# Antibody Fv design against ribosomal protein L33

The site on large subunit ribosomal protein L33, from Pentapetalae, poses a mixed chemical problem: positively charged side chains lie alongside exposed aromatic and aliphatic ones, on a surface of strands and loops. A binder covering it has to accommodate both charge and grease. Everything said here about structures and binding outcomes rests on computational prediction, not measurement.

Target sequence: MINVLKMGEKKKAGAMLVRLVSAAGTGFFYVVKKTKRLHSNNIKLEFRKYDPRVNRHVLFTEAKMK

Starting Fv: VH: QVQLVQSGAEVKKPGASVKVSCKASGYTFTDHFLNWVRQATGQGLEWMGWINPENGNTGYAQKFQGRVTMTRNTSISTAYMELSSLRSEDTAVYYCARELKSPSSYALIYWGQGTTVTVSS VL: QSVLTQPPSVSAAPGQKVTISCSGSSSIFEVLDVSWYQQLPGTAPKLLIYDNDDRPSGIPDRFSGSKSGTSATLGITGLQTGDEADYYCGTTDTDNGLRIVFGGGTKLTVL

In silico complex, binder last:
């Protein structure tokens, strides 16, 4: 059962924020939500997204924790 | 021996424009992003924007959108920042600074000496 | 959009340790990397720390950085009179593009 709550009120249980960093090495990144289930299963996010610093779509991968 | 050498001090009247230059040496100019940062007397650092010297792409702080233009000439390894419609609150030292090439890339490792721009009637 | 808050001033005696805090206003600060800059009187800023805790070549290890949750910290041990300066934290915000955000600065006085 998916519970739809008012948007923007609270972070849903089991989500965290991560950075997706540009493979073009520009320093550009996105901040996205990741389920804690994916994190505990050691699944890293990656997407092709626009990097405005090189004006191209490139691979973005989840940054390592520091 | 990376160096960023900026043009000299400027005195301007309100409503005028100013163009500050930043000549880079000691590295491959098109390999690293440059940023412009200003600082009014006794105040903090204020980021203005970045330029990608390879392709000329820019990103400006919202505050300066429509008044700032950042350009470069790759043949002489020189970046420029032009600020138009000057006001007294634009009186500041203007710095160019080069990004550190790293996963974060936003850290500013090398700085020019600064260019004082004074806007007074 | 991130706002970085620093104390306006800190002070300590030569040889002591001091810390300078930098607090982010947004939850995204938890995943951002922090840099620190020293500005000696009349000079351009100088990078001390990047990526939360890394030092550029030439920066002595008595300067250290750390970050936990919504707060980042610059530590300075073995204070010297030459450390008297303004210190700024910085980070990157990606709201519709890359932008750099600085804290308001902290004046360190070495008494």
């Amino acid at each position: 059962m998916i519970n739809v709550l008012k948007m923007g009120e609270k972070k849903k249980a089991g989500a965290m924020l991560v950075r997706l960093v540009s493979a073009a090495g520009t320093g550009f990144f996105y901040v996205v939500k990741k389920t804690k289930r994916l994190h505990s299963n050691n699944i890293k996010l990656e997407f092709r997204k626009y990097d405005p610093r090189v004006n191209r779509h490139v691979l973005f991968t989840e940054a390592k924790m520091k | 021996q990376v160096q960023l050498v900026q043009s000299g001090a400027e005195v301007k009247k309100p409503g005028a424009s100013v163009k500050v230059s930043c000549k880079a040496s000691g590295y491959t100019f098109t390999d690293h992003f440059l940023n412009w940062v200003r600082q009014a007397t006794g105040q903090g650092l204020e980021w203005m924007g970045w330029i990608n010297p390879e392709n000329g792409n820019t990103g400006y702080a919202q505050k300066f959108q429509g008044r700032v233009t950042m350009t470069r000439n790759t043949s002489i390894s020189t970046a420029y920042m032009e600020l138009s419609s000057l006001r007294s609150e634009d009186t500041a030292v203007y710095y160019c600074a080069r990004e550190l090439k790293s996963p974060s890339s936003y850290a500013l490792i090398y700085w020019g000496q600064g260019t004082t721009v004074t806007v007074s009637s | 959009q991130s706002v970085l808050t620093q104390p306006p001033s800190v002070s300590a005696a030569p040889g002591q340790k001091v810390t300078i805090s930098c607090s982010g206003s947004s939850s995204i600060f938890e995943v951002l990397d922090v840099s620190w800059y020293q500005q000696l009187p009349g000079t351009a800023p100088k990078l001390l720390i990047y990526d939360n805790d890394d030092r550029p070549s030439g920066i002595p290890d008595r300067f250290s950085g750390s970050k936990s949750g919504t707060s980042a910290t610059l530590g300075i041990t073995g204070l010297q009179t030459g450390d008297e300066a303004d210190y700024y934290c910085g980070t990157t915000d990606t709201d519709n593009g890359l932008r750099i955000v600085f804290g308001g600065g902290t004046k360190l006085t070495v008494l």

Binder residues carry the prefix H: (heavy chain) or L: (light chain), and target residues have none. Numbering runs sequentially along each chain and follows no antibody scheme.

In the starting model, H:Glu99 formed a salt bridge with Arg53, L:Asp33 with Arg19, and both L:Asp53 and L:Asp54 with Lys66. H:Phe33 and H:Trp50 also lay against Arg53, while CDR-L1 and CDR-L3 covered the hydrophobic Leu17, Phe28, Phe29 and Val31. This design was the first running best.

Round 1. The H:S105N/L:D33E variant's predicted engagement with the target faded. H:Ser105 in CDR-H3 had made no stable contact, whereas L:Asp33 in CDR-L1 had paired with Arg19. Glutamate keeps the charge but reaches further, which may have upset that pairing. However, the variant could not be placed reliably and neither change was tested alone. Both were dropped.

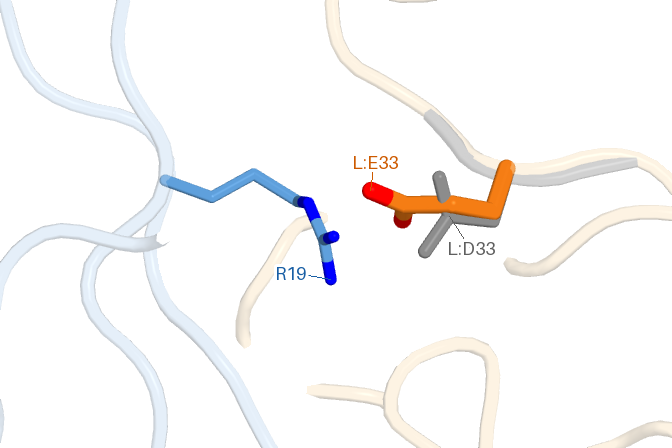
L:D33E near Arg19, overlaid on the earlier pose, with the old side chain gray, the new one orange and the target blue. Only one of the repeated predictions is pictured each time, with dashes for its possible hydrogen bonds; the text counts only contacts that most of the models share.

Round 2. Under H:E99Y, predicted affinity went down sharply. Tyrosine removed the CDR-H3 carboxylate that had paired with Arg53, and no dependable pose emerged. A bulky neutral ring was probably a poor substitute for that charge, and the glutamate stayed.

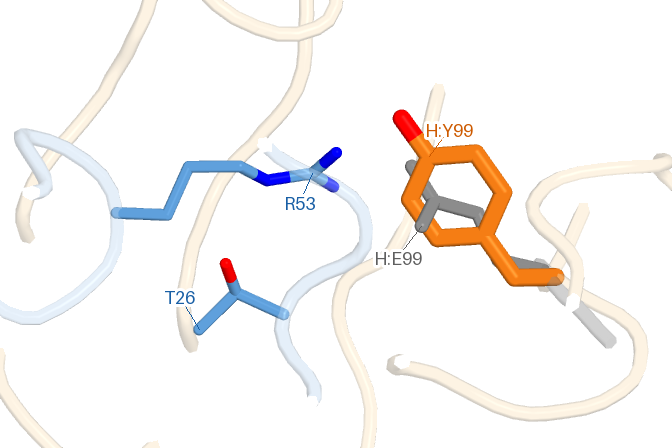
H:E99Y overlaid on the earlier pose, with Thr26 and Arg53.

Round 3. According to the model, L:G97N likely diminished binding. L:Gly97 in CDR-L3 had only grazed Phe28, and the variant's placement was uncertain, so contacts did not explain the loss. The loop may need glycine's small size or backbone freedom. The change was dropped.

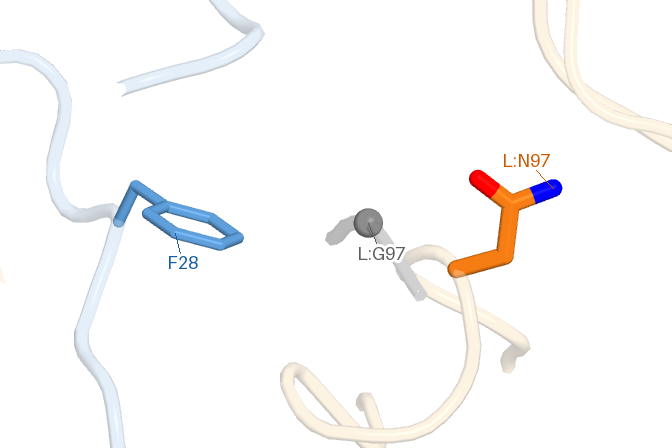
L:G97N beside Phe28.

Round 4. The H:S105P variant showed greatly improved binding in the prediction. Where serine had lacked a lasting contact, proline rested against Gly27. Glycine leaves the target backbone accessible to a compact ring, and proline may also have stiffened CDR-H3 in a suitable shape. This variant became the running best.

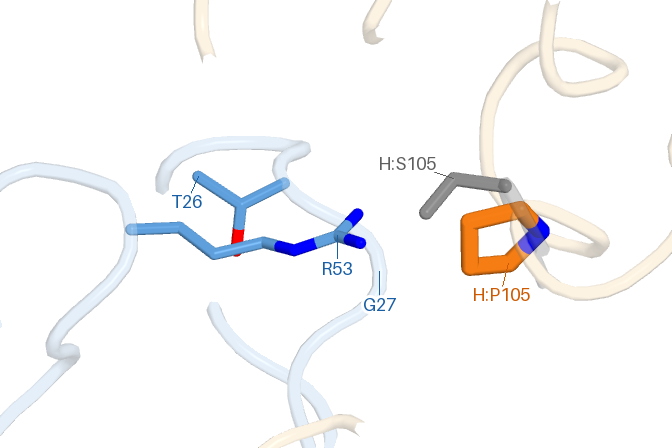
H:S105P with Thr26, Gly27 and Arg53.

Round 5. H:F33I/L:N52D was worth a look because it improved predicted binding. In CDR-H1, phenylalanine had touched Thr26 and Arg53, and isoleucine kept only Arg53. Position L:52 in CDR-L2 had no steady partner before or after. Its neighbour L:Asp51, however, gained packing and a salt bridge with Lys66, and H:Asn57 settled against Arg53. Extra negative charge may have suited this basic surface, or the smaller isoleucine may have let nearby residues fit better. Neither change could be credited alone, and both were carried forward.

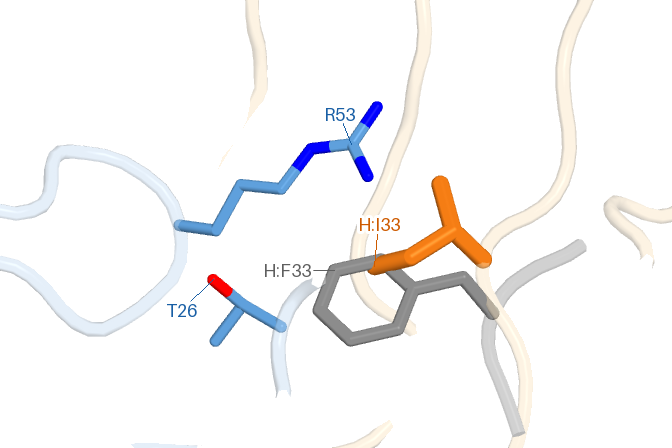
H:F33I with Thr26 and Arg53.

Round 6. The L:I28M variant's modelled engagement remained about steady. Methionine in CDR-L1 met Val31 as isoleucine had, while L:Thr94 lost its contact with Phe29. Either hydrophobic side chain seemed adequate here, and the running best kept isoleucine.

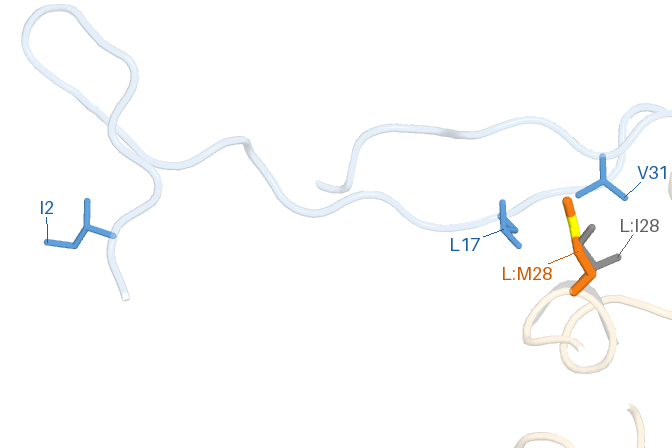
L:I28M with Ile2, Leu17 and Val31.

Round 7. Under L:T92V, computed affinity held roughly steady. Valine, nearly the same shape as threonine, preserved this CDR-L3 contact with Phe29, and L:Leu98 also reached that ring. The threonine hydroxyl thus appeared dispensable, but the change offered no clear advantage and was not kept.

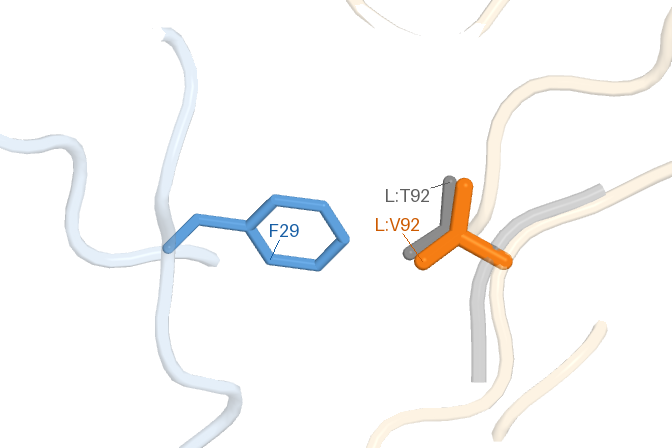
L:T92V beside Phe29.

Round 8. From what the model said, H:E99Y/L:L98Y likely weakened binding severely. In the running best, H:Glu99 paired with Arg53 and L:Leu98 lay against Phe28 and Pro52; the variant had no trustworthy pose. Since H:E99Y alone had been very damaging in round 2, it could account for this loss, leaving the effect of tyrosine at L:98 unknown. Both changes were discarded.

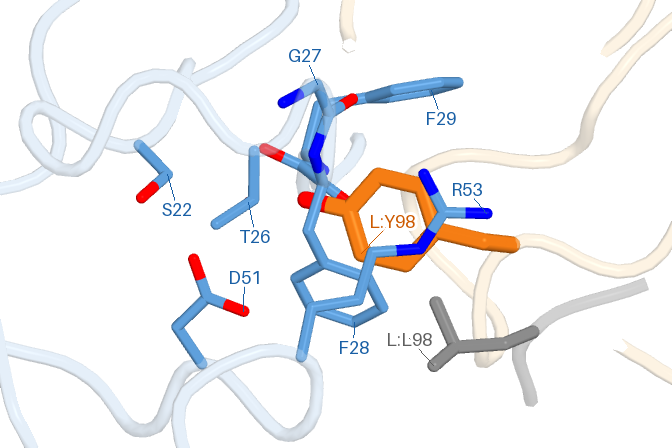
L:L98Y overlaid on the earlier pose, with target residues including Phe28, Phe29 and Arg53.

Round 9. The L:T92G variant showed much reduced predicted binding. Without a side chain, the position lost its hold on Phe29. The pose shifted, separating H:Asn57 from its packing with Arg53 and H:Tyr106 from Gly27. This suggested that threonine helped seat the whole Fv, and it was retained.

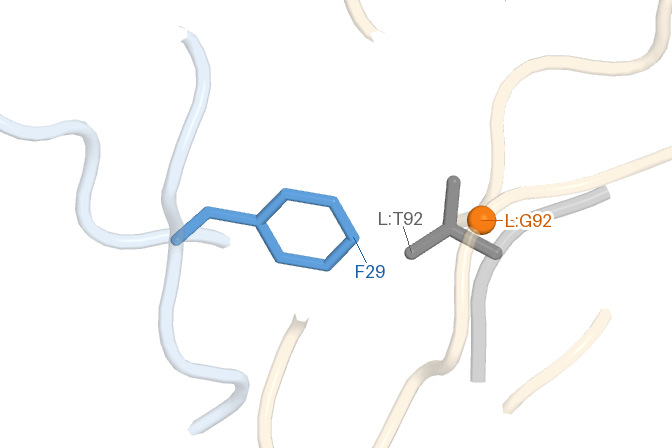
L:T92G beside Phe29.

Round 10. L:T92K was worth a look because it strongly impaired modelled binding. Lysine still touched Phe29, although H:Tyr106 again lost Gly27. The contacts only partly explained so large a drop; a long, positive side chain was plausibly costly to bury against an already basic target. The running best stood.

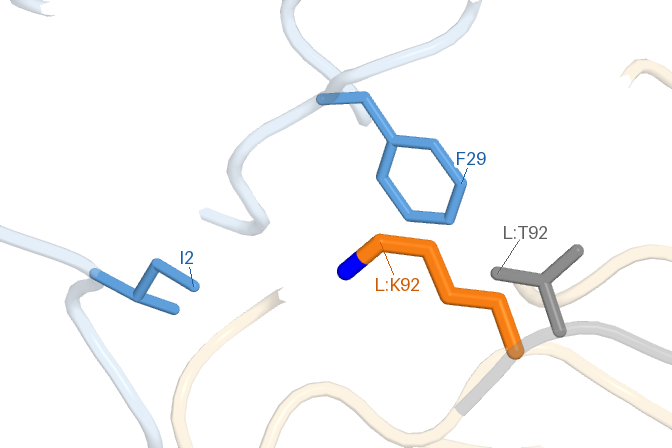
L:T92K with Ile2 and Phe29.

Round 11. The L:T94I variant's predicted engagement faded markedly. Threonine in CDR-L3 had packed against Phe29, whereas isoleucine merely brushed Phe29 and Val31. The Fv moved, and H:Asn57 no longer leaned on Arg53. The larger side chain apparently fitted poorly despite being more hydrophobic, and it was rejected.

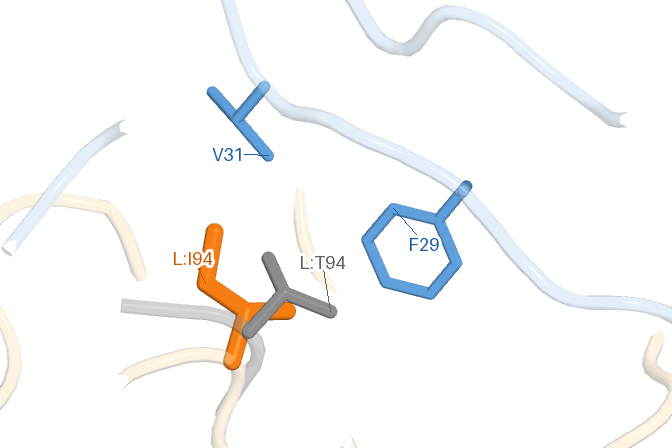
L:T94I with Phe29 and Val31.

Round 12. Under L:L98S, expected affinity stayed about level. Leucine's contacts with Phe28 and Pro52 gave way to a glancing touch on Phe28, and the pose shifted. That so little was lost suggested that leucine's bulk contributed little. The running best was unchanged.

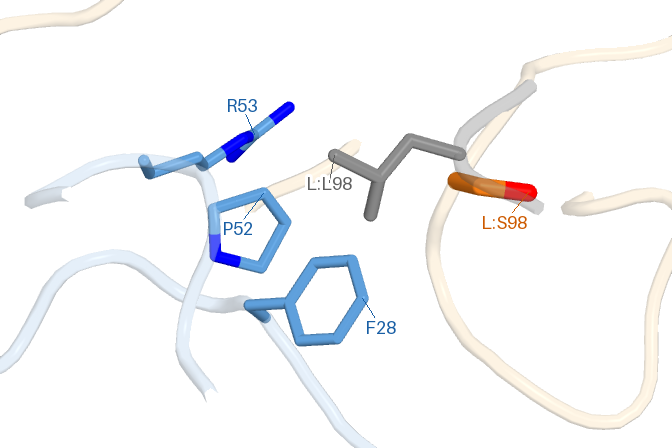
L:L98S with Phe28, Pro52 and Arg53.

Round 13. By the model's account, L:L98N likely enhanced binding. Asparagine gave up Pro52, kept Phe28, and added both packing against Phe29 and a hydrogen bond to its backbone. An amide can satisfy a backbone polar group as leucine cannot, and serine may have been too short to do so. The change joined the running best.

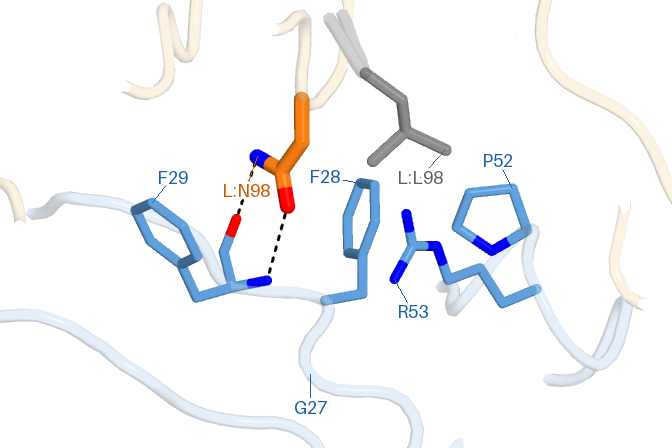
L:L98N with target residues including Phe28, Phe29 and Pro52.

Round 14. The H:E99K variant showed far weaker binding in the prediction. Lysine put a positive charge where glutamate had paired with Arg53, and the complex could not be modelled with confidence. Repulsion may have contributed, but neutral tyrosine had also fared badly, so loss of the salt bridge was the simplest shared explanation. Glutamate stayed.

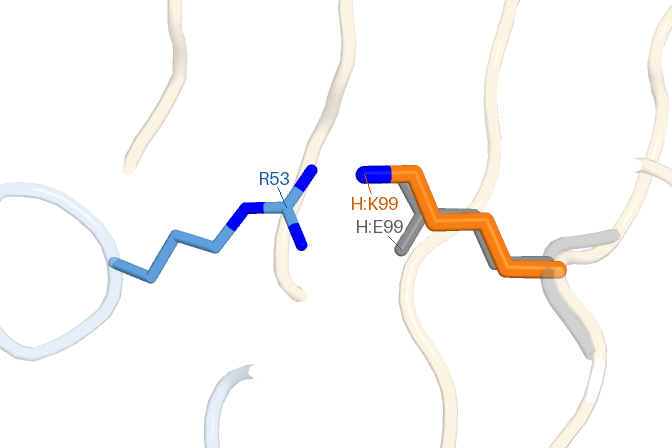
H:E99K overlaid on the earlier pose, with Arg53.

Round 15. L:T92R/L:N98R merited a look because it greatly impaired predicted binding. Both original residues had contacted Phe29, with L:Asn98 also touching Phe28 and supplying the backbone hydrogen bond. No reliable pose was found for the variant. Two long cations probably suited this aromatic patch poorly, though their effects could not be separated. Neither was kept.

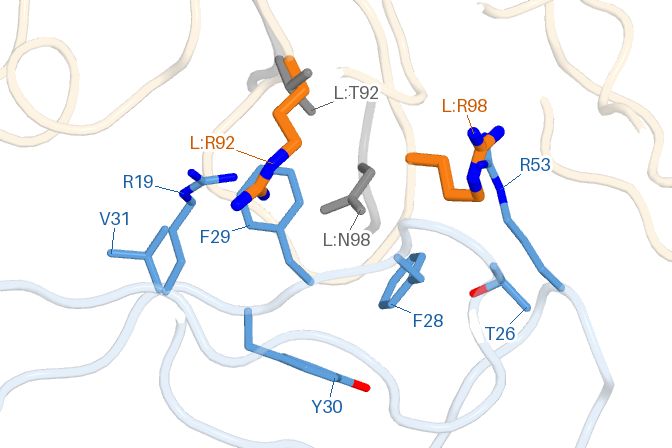
L:T92R/L:N98R overlaid on the earlier pose, with target residues including Arg19, Phe28, Phe29 and Arg53.

The overall best was the round 13 design, carrying H:F33I/H:S105P/L:N52D/L:L98N. It was predicted to bind far better than the start, with a confidently modelled interface.

Final Fv: VH: QVQLVQSGAEVKKPGASVKVSCKASGYTFTDHILNWVRQATGQGLEWMGWINPENGNTGYAQKFQGRVTMTRNTSISTAYMELSSLRSEDTAVYYCARELKSPSPYALIYWGQGTTVTVSS VL: QSVLTQPPSVSAAPGQKVTISCSGSSSIFEVLDVSWYQQLPGTAPKLLIYDDDDRPSGIPDRFSGSKSGTSATLGITGLQTGDEADYYCGTTDTDNGNRIVFGGGTKLTVL

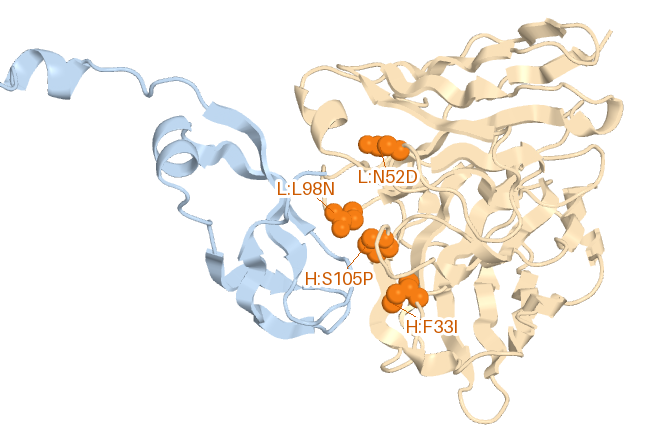
The final complex, with the target pale blue, the binder pale orange and side chains that differ from the start as orange spheres.

Taken together, the predictions favored acidic partners for the target's basic residues: H:Glu99 for Arg53, L:Asp33 for Arg19, and L:Asp51, L:Asp53 and L:Asp54 for Lys66. Of these, only H:Glu99 was tested in isolation. Around Arg53, the preferred design supplied packing from H:Ile33, H:Trp50 and H:Tyr106, and hydrogen bonds from CDR-H2 asparagines to the target backbone. H:Ile33 and L:Asp52 were supported only as a pair.

Along Gly27, Phe28 and Phe29, the predictions favored close fit over added bulk: proline at H:105, a small branched threonine or valine at L:92, threonine at L:94, glycine at L:97 and a hydrogen-bonding asparagine at L:98. Either isoleucine or methionine served at L:28, against Val31. They argued against removing the acid at H:99, stripping the side chain from L:92 or making it long and positive, and enlarging L:94 to isoleucine.